Client: How does an antibody grip a surface with so little that is greasy? The site on this type IV pilin from Halorubrum sp. Atlit-26R is mostly threonine, glycine and glutamine, with a few charged and hydrophobic residues, spread over strands and loops.

The target sequence is MDTLKSSASSSNLTRRLGLGDQLGDTAPQATFTIDDNSTDTINITKTGGQSIDGDDLALSVDGERVNESIGGGPWQTGERRQISSDSEFAGGEAVVRIIHDPSGNAIFERTWDFS

The starting Fv is VH: DVQLQESGPSLVKPSQTLSLTCSVTGDSSKAGFVSWIRKFPGNRLEYMGFVDSEGDTYYNPSLKSRISITRDTSKNQYYLDLNSVTTEDTATYYCANDGLAYWGQGTLVTVSA VL: DIVLTQSPATLSVTPGNSVSLSCRASQSIGNDLHWYQQKSHESPRLLIKYATTRLSGIPSRFSGSGSGTDFTLSINSVETEDFGMYFCQQDYSLNPTFGGGTKLEIK

The two are predicted to dock like this:
Amino acid sequence: MDTLKSSASSSNLTRRLGLGDQLGDTAPQATFTIDDNSTDTINITKTGGQSIDGDDLALSVDGERVNESIGGGPWQTGERRQISSDSEFAGGEAVVRIIHDPSGNAIFERTWDFS
Amino acid sequence: DVQLQESGPSLVKPSQTLSLTCSVTGDSSKAGFVSWIRKFPGNRLEYMGFVDSEGDTYYNPSLKSRISITRDTSKNQYYLDLNSVTTEDTATYYCANDGLAYWGQGTLVTVSA
Amino acid sequence: DIVLTQSPATLSVTPGNSVSLSCRASQSIGNDLHWYQQKSHESPRLLIKYATTRLSGIPSRFSGSGSGTDFTLSINSVETEDFGMYFCQQDYSLNPTFGGGTKLEIK
Repeated sequence: MDTLKSSASSSNLTRRLGLGDQLGDTAPQATFTIDDNSTDTINITKTGGQSIDGDDLALSVDGERVNESIGGGPWQTGERRQISSDSEFAGGEAVVRIIHDPSGNAIFERTWDFS
Repeated sequence: DVQLQESGPSLVKPSQTLSLTCSVTGDSSKAGFVSWIRKFPGNRLEYMGFVDSEGDTYYNPSLKSRISITRDTSKNQYYLDLNSVTTEDTATYYCANDGLAYWGQGTLVTVSA
Repeated sequence: DIVLTQSPATLSVTPGNSVSLSCRASQSIGNDLHWYQQKSHESPRLLIKYATTRLSGIPSRFSGSGSGTDFTLSINSVETEDFGMYFCQQDYSLNPTFGGGTKLEIK
């Protein structure tokens, strides 16, 4: 786990070795909303923030990655994407995350009821 | 496609709450989030905020102590409340869909004693 | 907030001539810059999204270019229906902002 921060290299973030605060890619800032789901797809709309390449993003449900990537190229505000899971979703409540692979961070997290 | 229409009073007195409704019709499969934008006299546009399909909101920091954006999913209606208005809140108010691609026709609200 | 500065404020042009409208951002915004046209008594109309992508139905005489901080809307061979206001808008930040506009008017 690496918590990012600007220089002064230093920092006030959660830490591992000191400081190169730009050692990896920075997580982009964006917001999303979950619209609905089917048995093996989920529809998510990007509601704000910077454009993010969907090829850099993956969906996680209860900590388990459900696809290789979200895909579709740059994901831009106002766009809805239908995201396929490799397997059917279990019913009931689960934590949905969008993972930004270059930074290793979750950029979105929401509890969702798949039933 | 989607159609949006603003409604509400055209005249509001200072210190009152401005309350507007955005009615959304058409392709409901695109109901992700709805934004409010206002245009002041002199053509300056200001983004006010949004409410998404889960009821989560974003508010422009310049307004956040006075603004509330809500929705009624059963009516496909979205509401703007702006408290404690002054004459500087006189503007044309628009609602817009996903990414500001489709805008309503706008409604002029004048704040005057 | 990210400030978008449009220039010129007013641009007078004879139909048939070409023009360029400038939008500059106070910080890099990648390609998260959009262009709108607004005619009198109408709502804004999205012309170009993400700096360069023309929406369906927008005439090919409109084009966008730029990235980072400097963006341009070009109109080749202006037609009489093109007169009106043009706004740029960014959504790179969580608080979208608009430029002050350029009025395109007949010379």

Consultant: Such a surface offers mainly hydrogen bonds, which pay for displacing water only when well aligned. The structures and changes in binding I describe are all computed, not measured. Numbering is sequential along each chain; antibody residues carry VH or VL, and all others are the pilin's.

Client: The first design changes VH aspartate 52 to tyrosine, VL tyrosine 50 to leucine and VL aspartate 91 to tyrosine. What happens?

Consultant: VH Asp52 rests against Thr33, VL Tyr50 meets Gln76 and hydrogen-bonds to the Thr77 backbone, and VL Asp91 grazes Gly49, Gln50 and Thr77. Predicted binding is sharply reduced, with no reliable placement of the antibody. Leucine cannot make that hydrogen bond, and two new rings may crowd the interface.

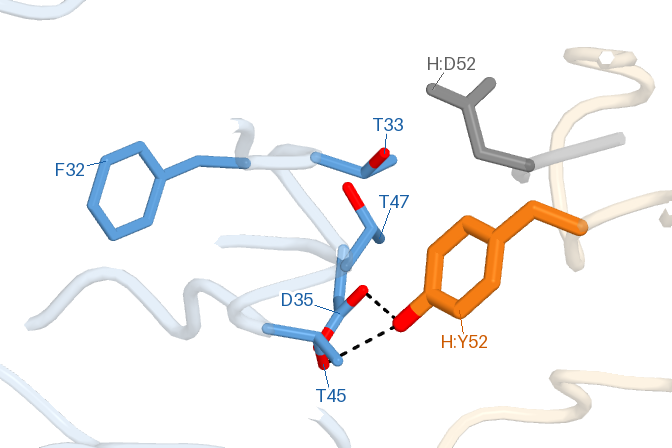
VH aspartate 52 to tyrosine near Thr33, Asp35 and Thr47, with the old side chain gray, the new one orange and the target blue. In every panel, a dashed line is a polar contact in that particular model; the text goes by what most predictions agree on, which may be fewer bonds.

Client: What about VH phenylalanine 50 to tryptophan, VH serine 53 to aspartate and VH aspartate 56 to glutamate?

Consultant: VH Phe50 lies against Thr47, VH Ser53 hydrogen-bonds to Thr33 and the Ile34 backbone, and VH Asp56 forms a salt bridge with Arg110. The set is predicted to destabilize the complex greatly. The tryptophan still meets Thr47, but VH Asp53 sits near the likewise negative Asp35, and VH Glu56 touches Arg110 without the bridge. Repulsion and lost polar bonds probably both contribute.

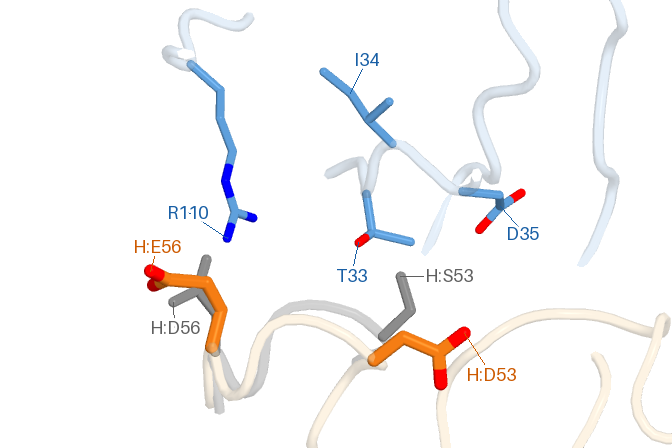
VH serine 53 to aspartate and VH aspartate 56 to glutamate, with Thr33, Ile34, Asp35 and Arg110.

Client: And VH glutamate 54 to aspartate, VL aspartate 32 to glutamine and VL serine 93 to asparagine?

Consultant: VH Glu54 lies against Trp112 and forms a salt bridge with Arg110, VL Asp32 bonds to the Ser51 backbone, and VL Ser93 skims Gly49. These substitutions are predicted to diminish binding severely, leaving the arrangement uncertain. Even similar side chains differ in reach, which may matter here.

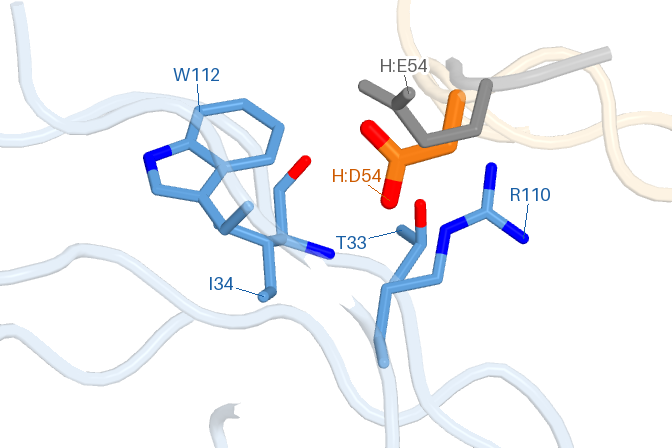
VH glutamate 54 to aspartate, laid onto the earlier pose, with Thr33, Arg110 and Trp112.

Client: Suppose the only substitution is VH glutamate 54 to histidine.

Consultant: That gives up the acid paired with Arg110, and predicted binding is essentially unchanged. Histidine keeps contact with Trp112 and bonds to the Ile34 backbone, while VH Ser53 loses its bond to Thr33. The gains and losses seem to cancel, so we keep the starting design.

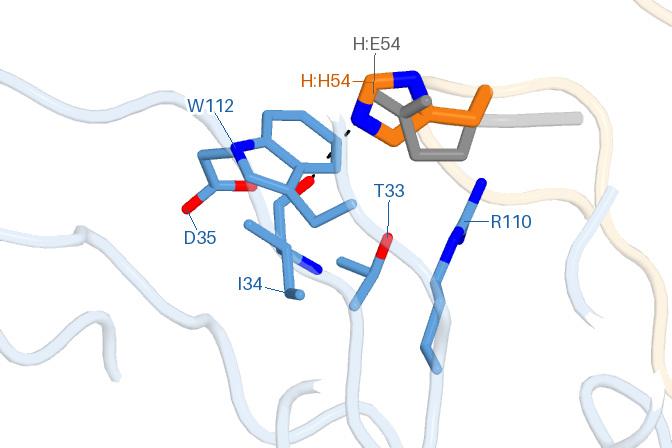
VH glutamate 54 to histidine, the old binder laid onto the new pose, with Ile34, Arg110 and Trp112.

Client: How do VH serine 29 to glutamate and VH glycine 99 to serine fare?

Consultant: VH Ser29 bonds through its backbone to Arg80, and VH Gly99 lightly contacts Thr77 and Gly78. Predicted binding falls steeply, and no dependable structure emerges. There may be no room for a side chain at VH 99, though the glutamate could equally be responsible.

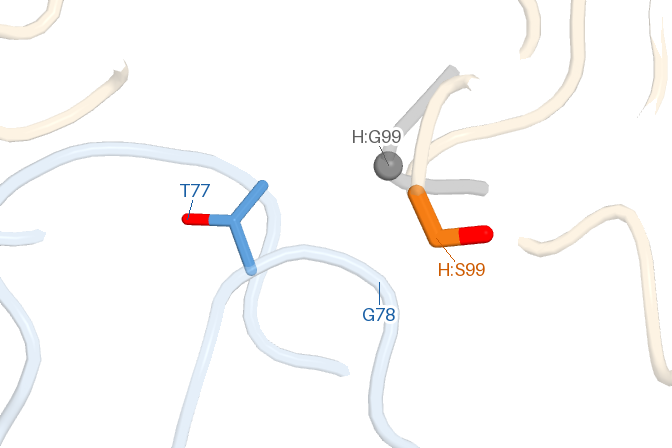
VH glycine 99 to serine, laid onto the earlier pose, with Thr77 and Gly78.

Client: Next come VH glutamate 54 to asparagine, VL aspartate 91 to glutamate and VL proline 96 to arginine.

Consultant: VH Glu54 has its Arg110 and Trp112 contacts, VL Asp91 only brushes the target, and VL Pro96 has no consistent partner. The trio is predicted to boost binding and becomes the working design. VH Asn54 bonds to Thr33 and the Ile34 backbone while touching Arg110. VL Glu91 bonds to Thr77 and, backbone to backbone, to Gln50; VL Arg96 reaches the Thr47 backbone. VL Asp32 also gains a bond to Ser51, while VH Phe33 leaves Thr45 and Gly78. The richer hydrogen-bond network probably explains the gain, but the credit cannot be divided.

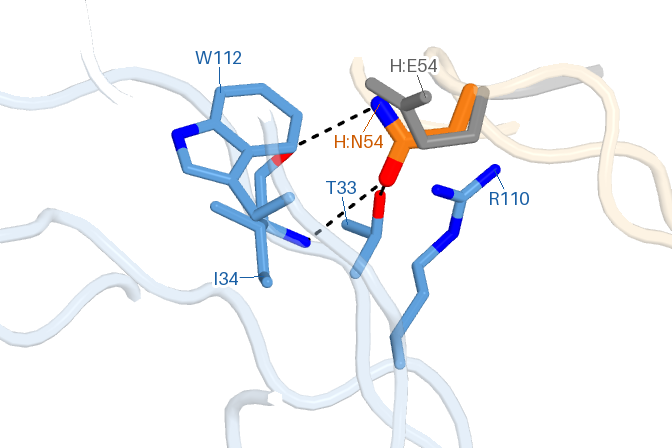
VH glutamate 54 to asparagine, with Thr33, Ile34, Arg110 and Trp112.

Client: From there, what of VH asparagine 54 to leucine with VL glutamate 91 to histidine?

Consultant: These replace the residues bonding to Thr33, Ile34 and Thr77. Predicted binding is greatly reduced, and the antibody's position is unresolved. Leucine resembles asparagine in shape but its side chain cannot hydrogen-bond, and histidine may not reproduce the glutamate's reach or charge.

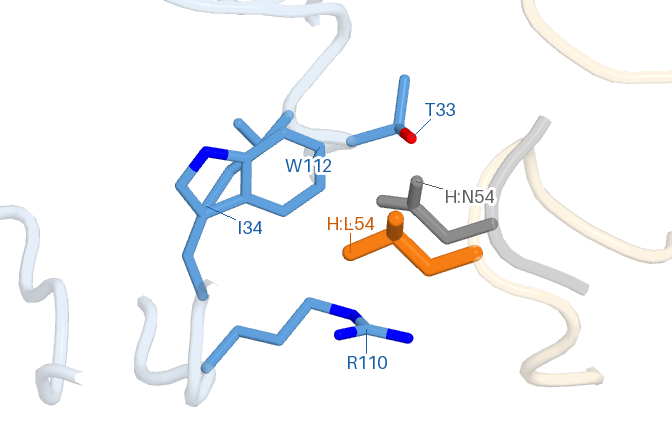
VH asparagine 54 to leucine, laid onto the earlier pose, with Thr33, Ile34 and Arg110.

Client: And VL leucine 94 to proline?

Consultant: The leucine covers Gln29, Ala30 and Thr31. Proline is predicted to stabilize the complex, so it joins the working design. It keeps those contacts and adds Gly49, although VL Glu91 loses its bond to Thr77. The compact ring may fit this surface more closely and stiffen the antibody loop.

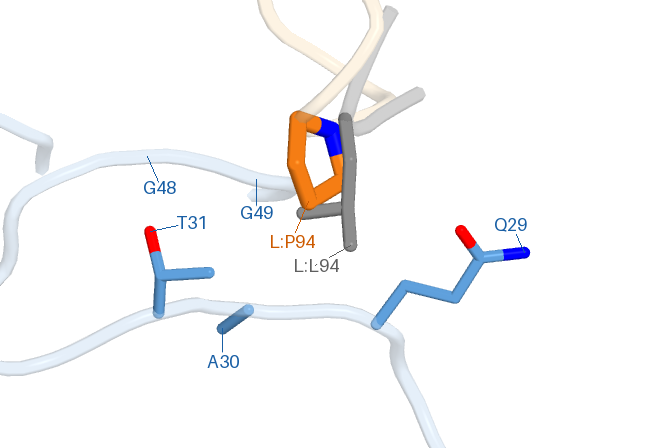
VL leucine 94 to proline, with Gln29, Ala30, Thr31 and Gly49.

Client: What do VH aspartate 56 to methionine and VL asparagine 31 to aspartate do?

Consultant: VH Asp56 pairs with Arg110, while VL Asn31 sits at the fringe by Ser51 and Gln76. Predicted binding is reduced. Methionine still touches Arg110 but offers no charge, and VL Asp31 makes no lasting contact. The missing salt bridge is the likelier cause.

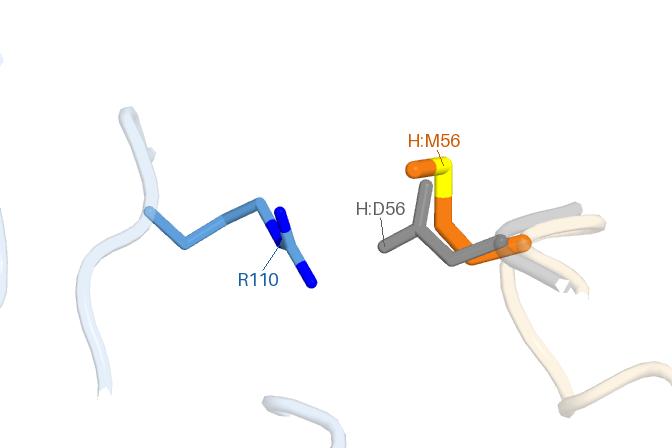
VH aspartate 56 to methionine, with Arg110.

Client: What if we revert VL arginine 96 to proline?

Consultant: The arginine bonds to the Thr47 backbone. Removing it is predicted to diminish binding drastically, with no trustworthy docking left. This lone substitution shows that the working design depends on VL Arg96, presumably because its long side chain donates a hydrogen bond that proline cannot.

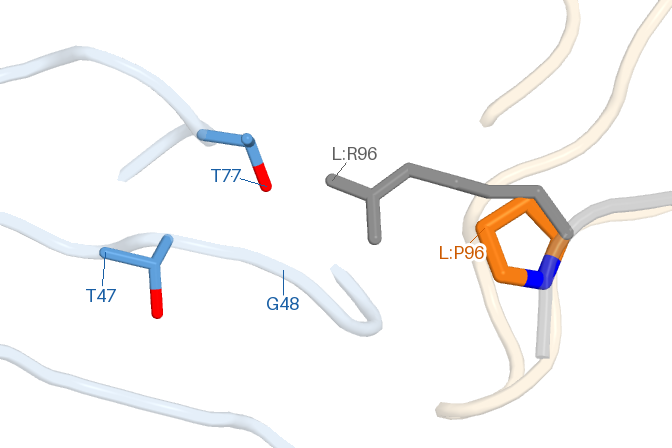
VL arginine 96 to proline, laid onto the earlier pose, with Thr47, Gly48 and Thr77.

Client: How about VH asparagine 54 to histidine with VL glutamate 91 to aspartate?

Consultant: VH Asn54 currently bonds to the Ile34 backbone and touches Arg110, and VL Glu91 leans on Thr77. The pair is predicted to destabilize the complex substantially. Histidine keeps the Ile34 bond but trades Arg110 for Trp112. Aspartate bonds to Gly49 and Thr77, while VL Asp32 loses a bond to Ser51. With so many bonds remaining, the contacts do not explain so large a drop.

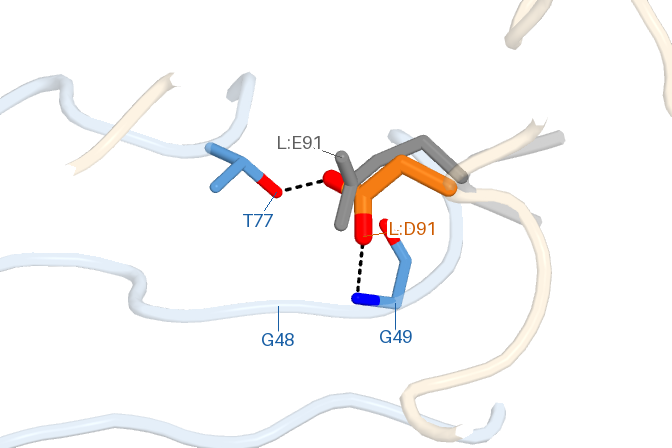
VL glutamate 91 to aspartate, with Gly48, Gly49 and Thr77.

Client: Then there is VH serine 53 to lysine with VL serine 93 to leucine.

Consultant: Both serines now make only glancing contact, VH Ser53 with Thr33 and Asp35, VL Ser93 with Gln29 and Gly49. Predicted binding is improved, and both substitutions enter the working design. Lysine forms a salt bridge with Asp35, and leucine settles against Gln29. VH Asn54 regains its bond to Thr33, and VL Glu91 its bond to Thr77. Charge complementarity plausibly helps, and would fit the earlier result with aspartate at VH 53, but neither substitution is tested alone.

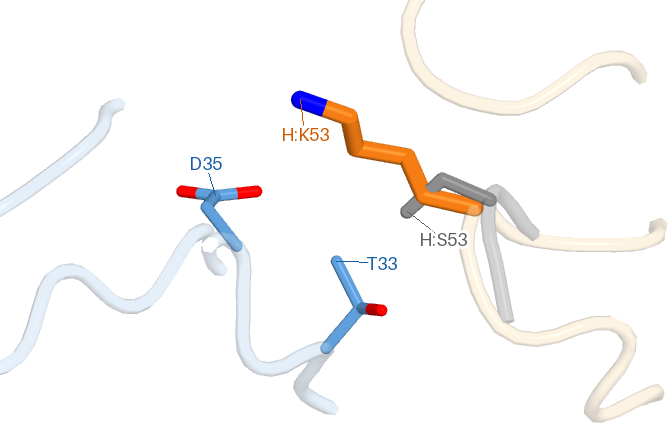
VH serine 53 to lysine, with Thr33 and Asp35.

Client: What about VH asparagine 54 to alanine, VH aspartate 56 to serine and VL proline 94 to serine?

Consultant: VH Asn54 engages Thr33, Ile34, Arg110 and Trp112, VH Asp56 pairs with Arg110, and VL Pro94 covers Gln29, Thr31 and Gly49. Predicted binding drops heavily, and no convincing complex results. The smaller side chains probably surrender hydrogen bonds, charge and close fit together.

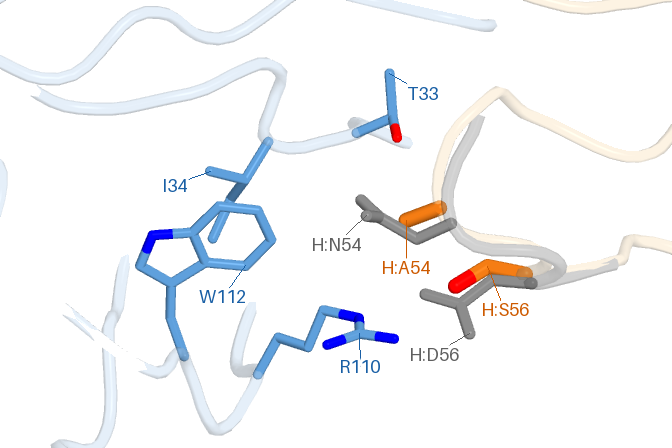
VH asparagine 54 to alanine and VH aspartate 56 to serine, laid onto the earlier pose, with Thr33, Ile34 and Arg110.

Client: And VL tyrosine 92 to leucine by itself?

Consultant: The tyrosine lies along Gln50, and their backbones share a hydrogen bond. Leucine is predicted to diminish binding greatly. It still touches Gln50, but the bond disappears and VL Pro94 loses all three contacts. VL Glu91 and VL Leu93 pick up Gly49, the latter also Ala30, which suggests that the loop shifts without the ring to position it.

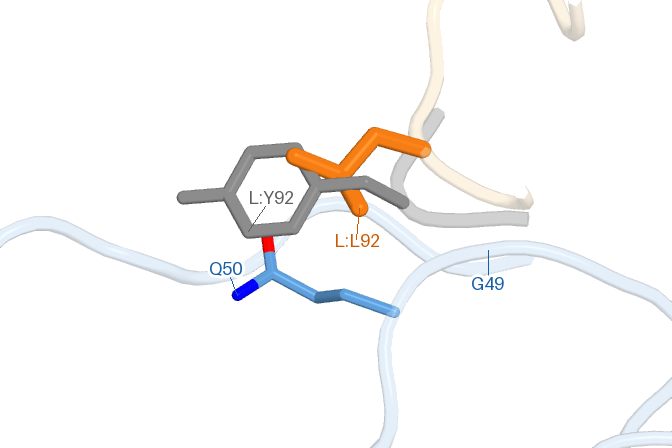
VL tyrosine 92 to leucine, with Gly49 and Gln50.

Client: What follows from VL tyrosine 50 to phenylalanine with VL glutamate 91 to aspartate?

Consultant: Both hydrogen-bond to Thr77, the tyrosine to its backbone while also touching Gln76. Predicted binding is reduced. Phenylalanine keeps Gln76 but lacks the hydroxyl, and aspartate bonds to the Gly49 backbone instead. VL Asp32 loses Gln50 and the Ser51 backbone, and VH Phe50 loses Thr47. New bonds from VH Asn54 to Arg110 and VL Tyr92 to Gln50 apparently do not compensate.

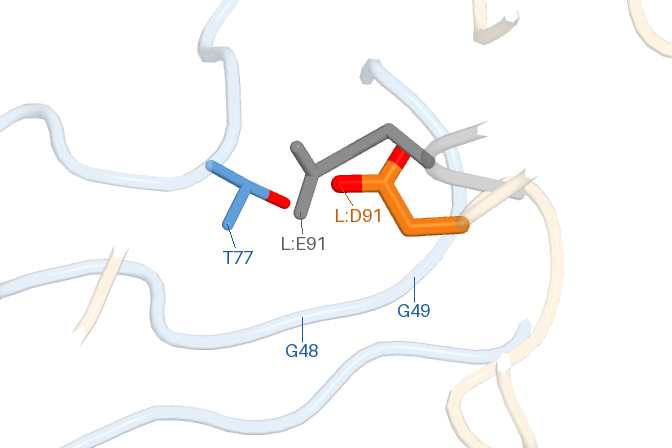
VL glutamate 91 to aspartate, with Gly48, Gly49 and Thr77.

Client: And VH aspartate 52 to proline?

Consultant: The aspartate now both touches Thr33 and hydrogen-bonds to it. Proline is predicted to destabilize the complex severely. It keeps only the touch, VH Lys53 loses its salt bridge, and VH Asn54 leaves Arg110 and bonds to Thr33 through its backbone instead. Proline probably distorts the loop that presents all three residues.

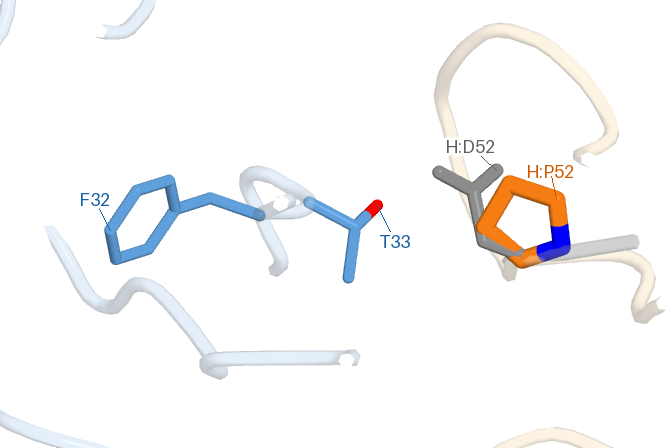
VH aspartate 52 to proline, with Phe32 and Thr33.

Client: Which design is best overall?

Consultant: The one carrying VH Lys53 and Asn54 with VL Glu91, Leu93, Pro94 and Arg96. Its predicted binding is far better than the start's, and its interface is modelled with confidence.

Its sequence is VH: DVQLQESGPSLVKPSQTLSLTCSVTGDSSKAGFVSWIRKFPGNRLEYMGFVDKNGDTYYNPSLKSRISITRDTSKNQYYLDLNSVTTEDTATYYCANDGLAYWGQGTLVTVSA VL: DIVLTQSPATLSVTPGNSVSLSCRASQSIGNDLHWYQQKSHESPRLLIKYATTRLSGIPSRFSGSGSGTDFTLSINSVETEDFGMYFCQQEYLPNRTFGGGTKLEIK

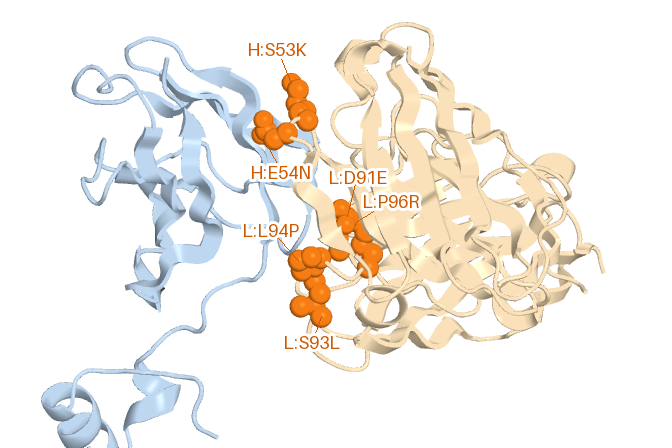
The final complex, with the target pale blue, the binder pale orange and side chains that differ from the start as orange spheres.

Client: So what does this target want from a binder?

Consultant: The predictions favor polar side chains of the right length and charge. In VH, that means Asp52 and Asn54 bonding along Thr33 and Ile34, flanked by a positive residue at 53 for Asp35 and aspartate at 56 for Arg110, with Phe33 and Phe50 against Thr47. In VL, they favor Arg96 for the Thr47 backbone, Tyr50 and Glu91 for Thr77, Asp32 for Ser51, an aromatic ring at 92 along Gln50, and Leu93 and Pro94 over Gln29 and its neighbors.

The clearest evidence, from single substitutions, supports VH Asp52 and VL Tyr92, Pro94 and Arg96; the other preferences are more tentative. Avoid proline at VH 52 or VL 96, an acid facing Asp35, a shorter acid at VL 91, and nonpolar replacements for the side chains that make this site's hydrogen bonds.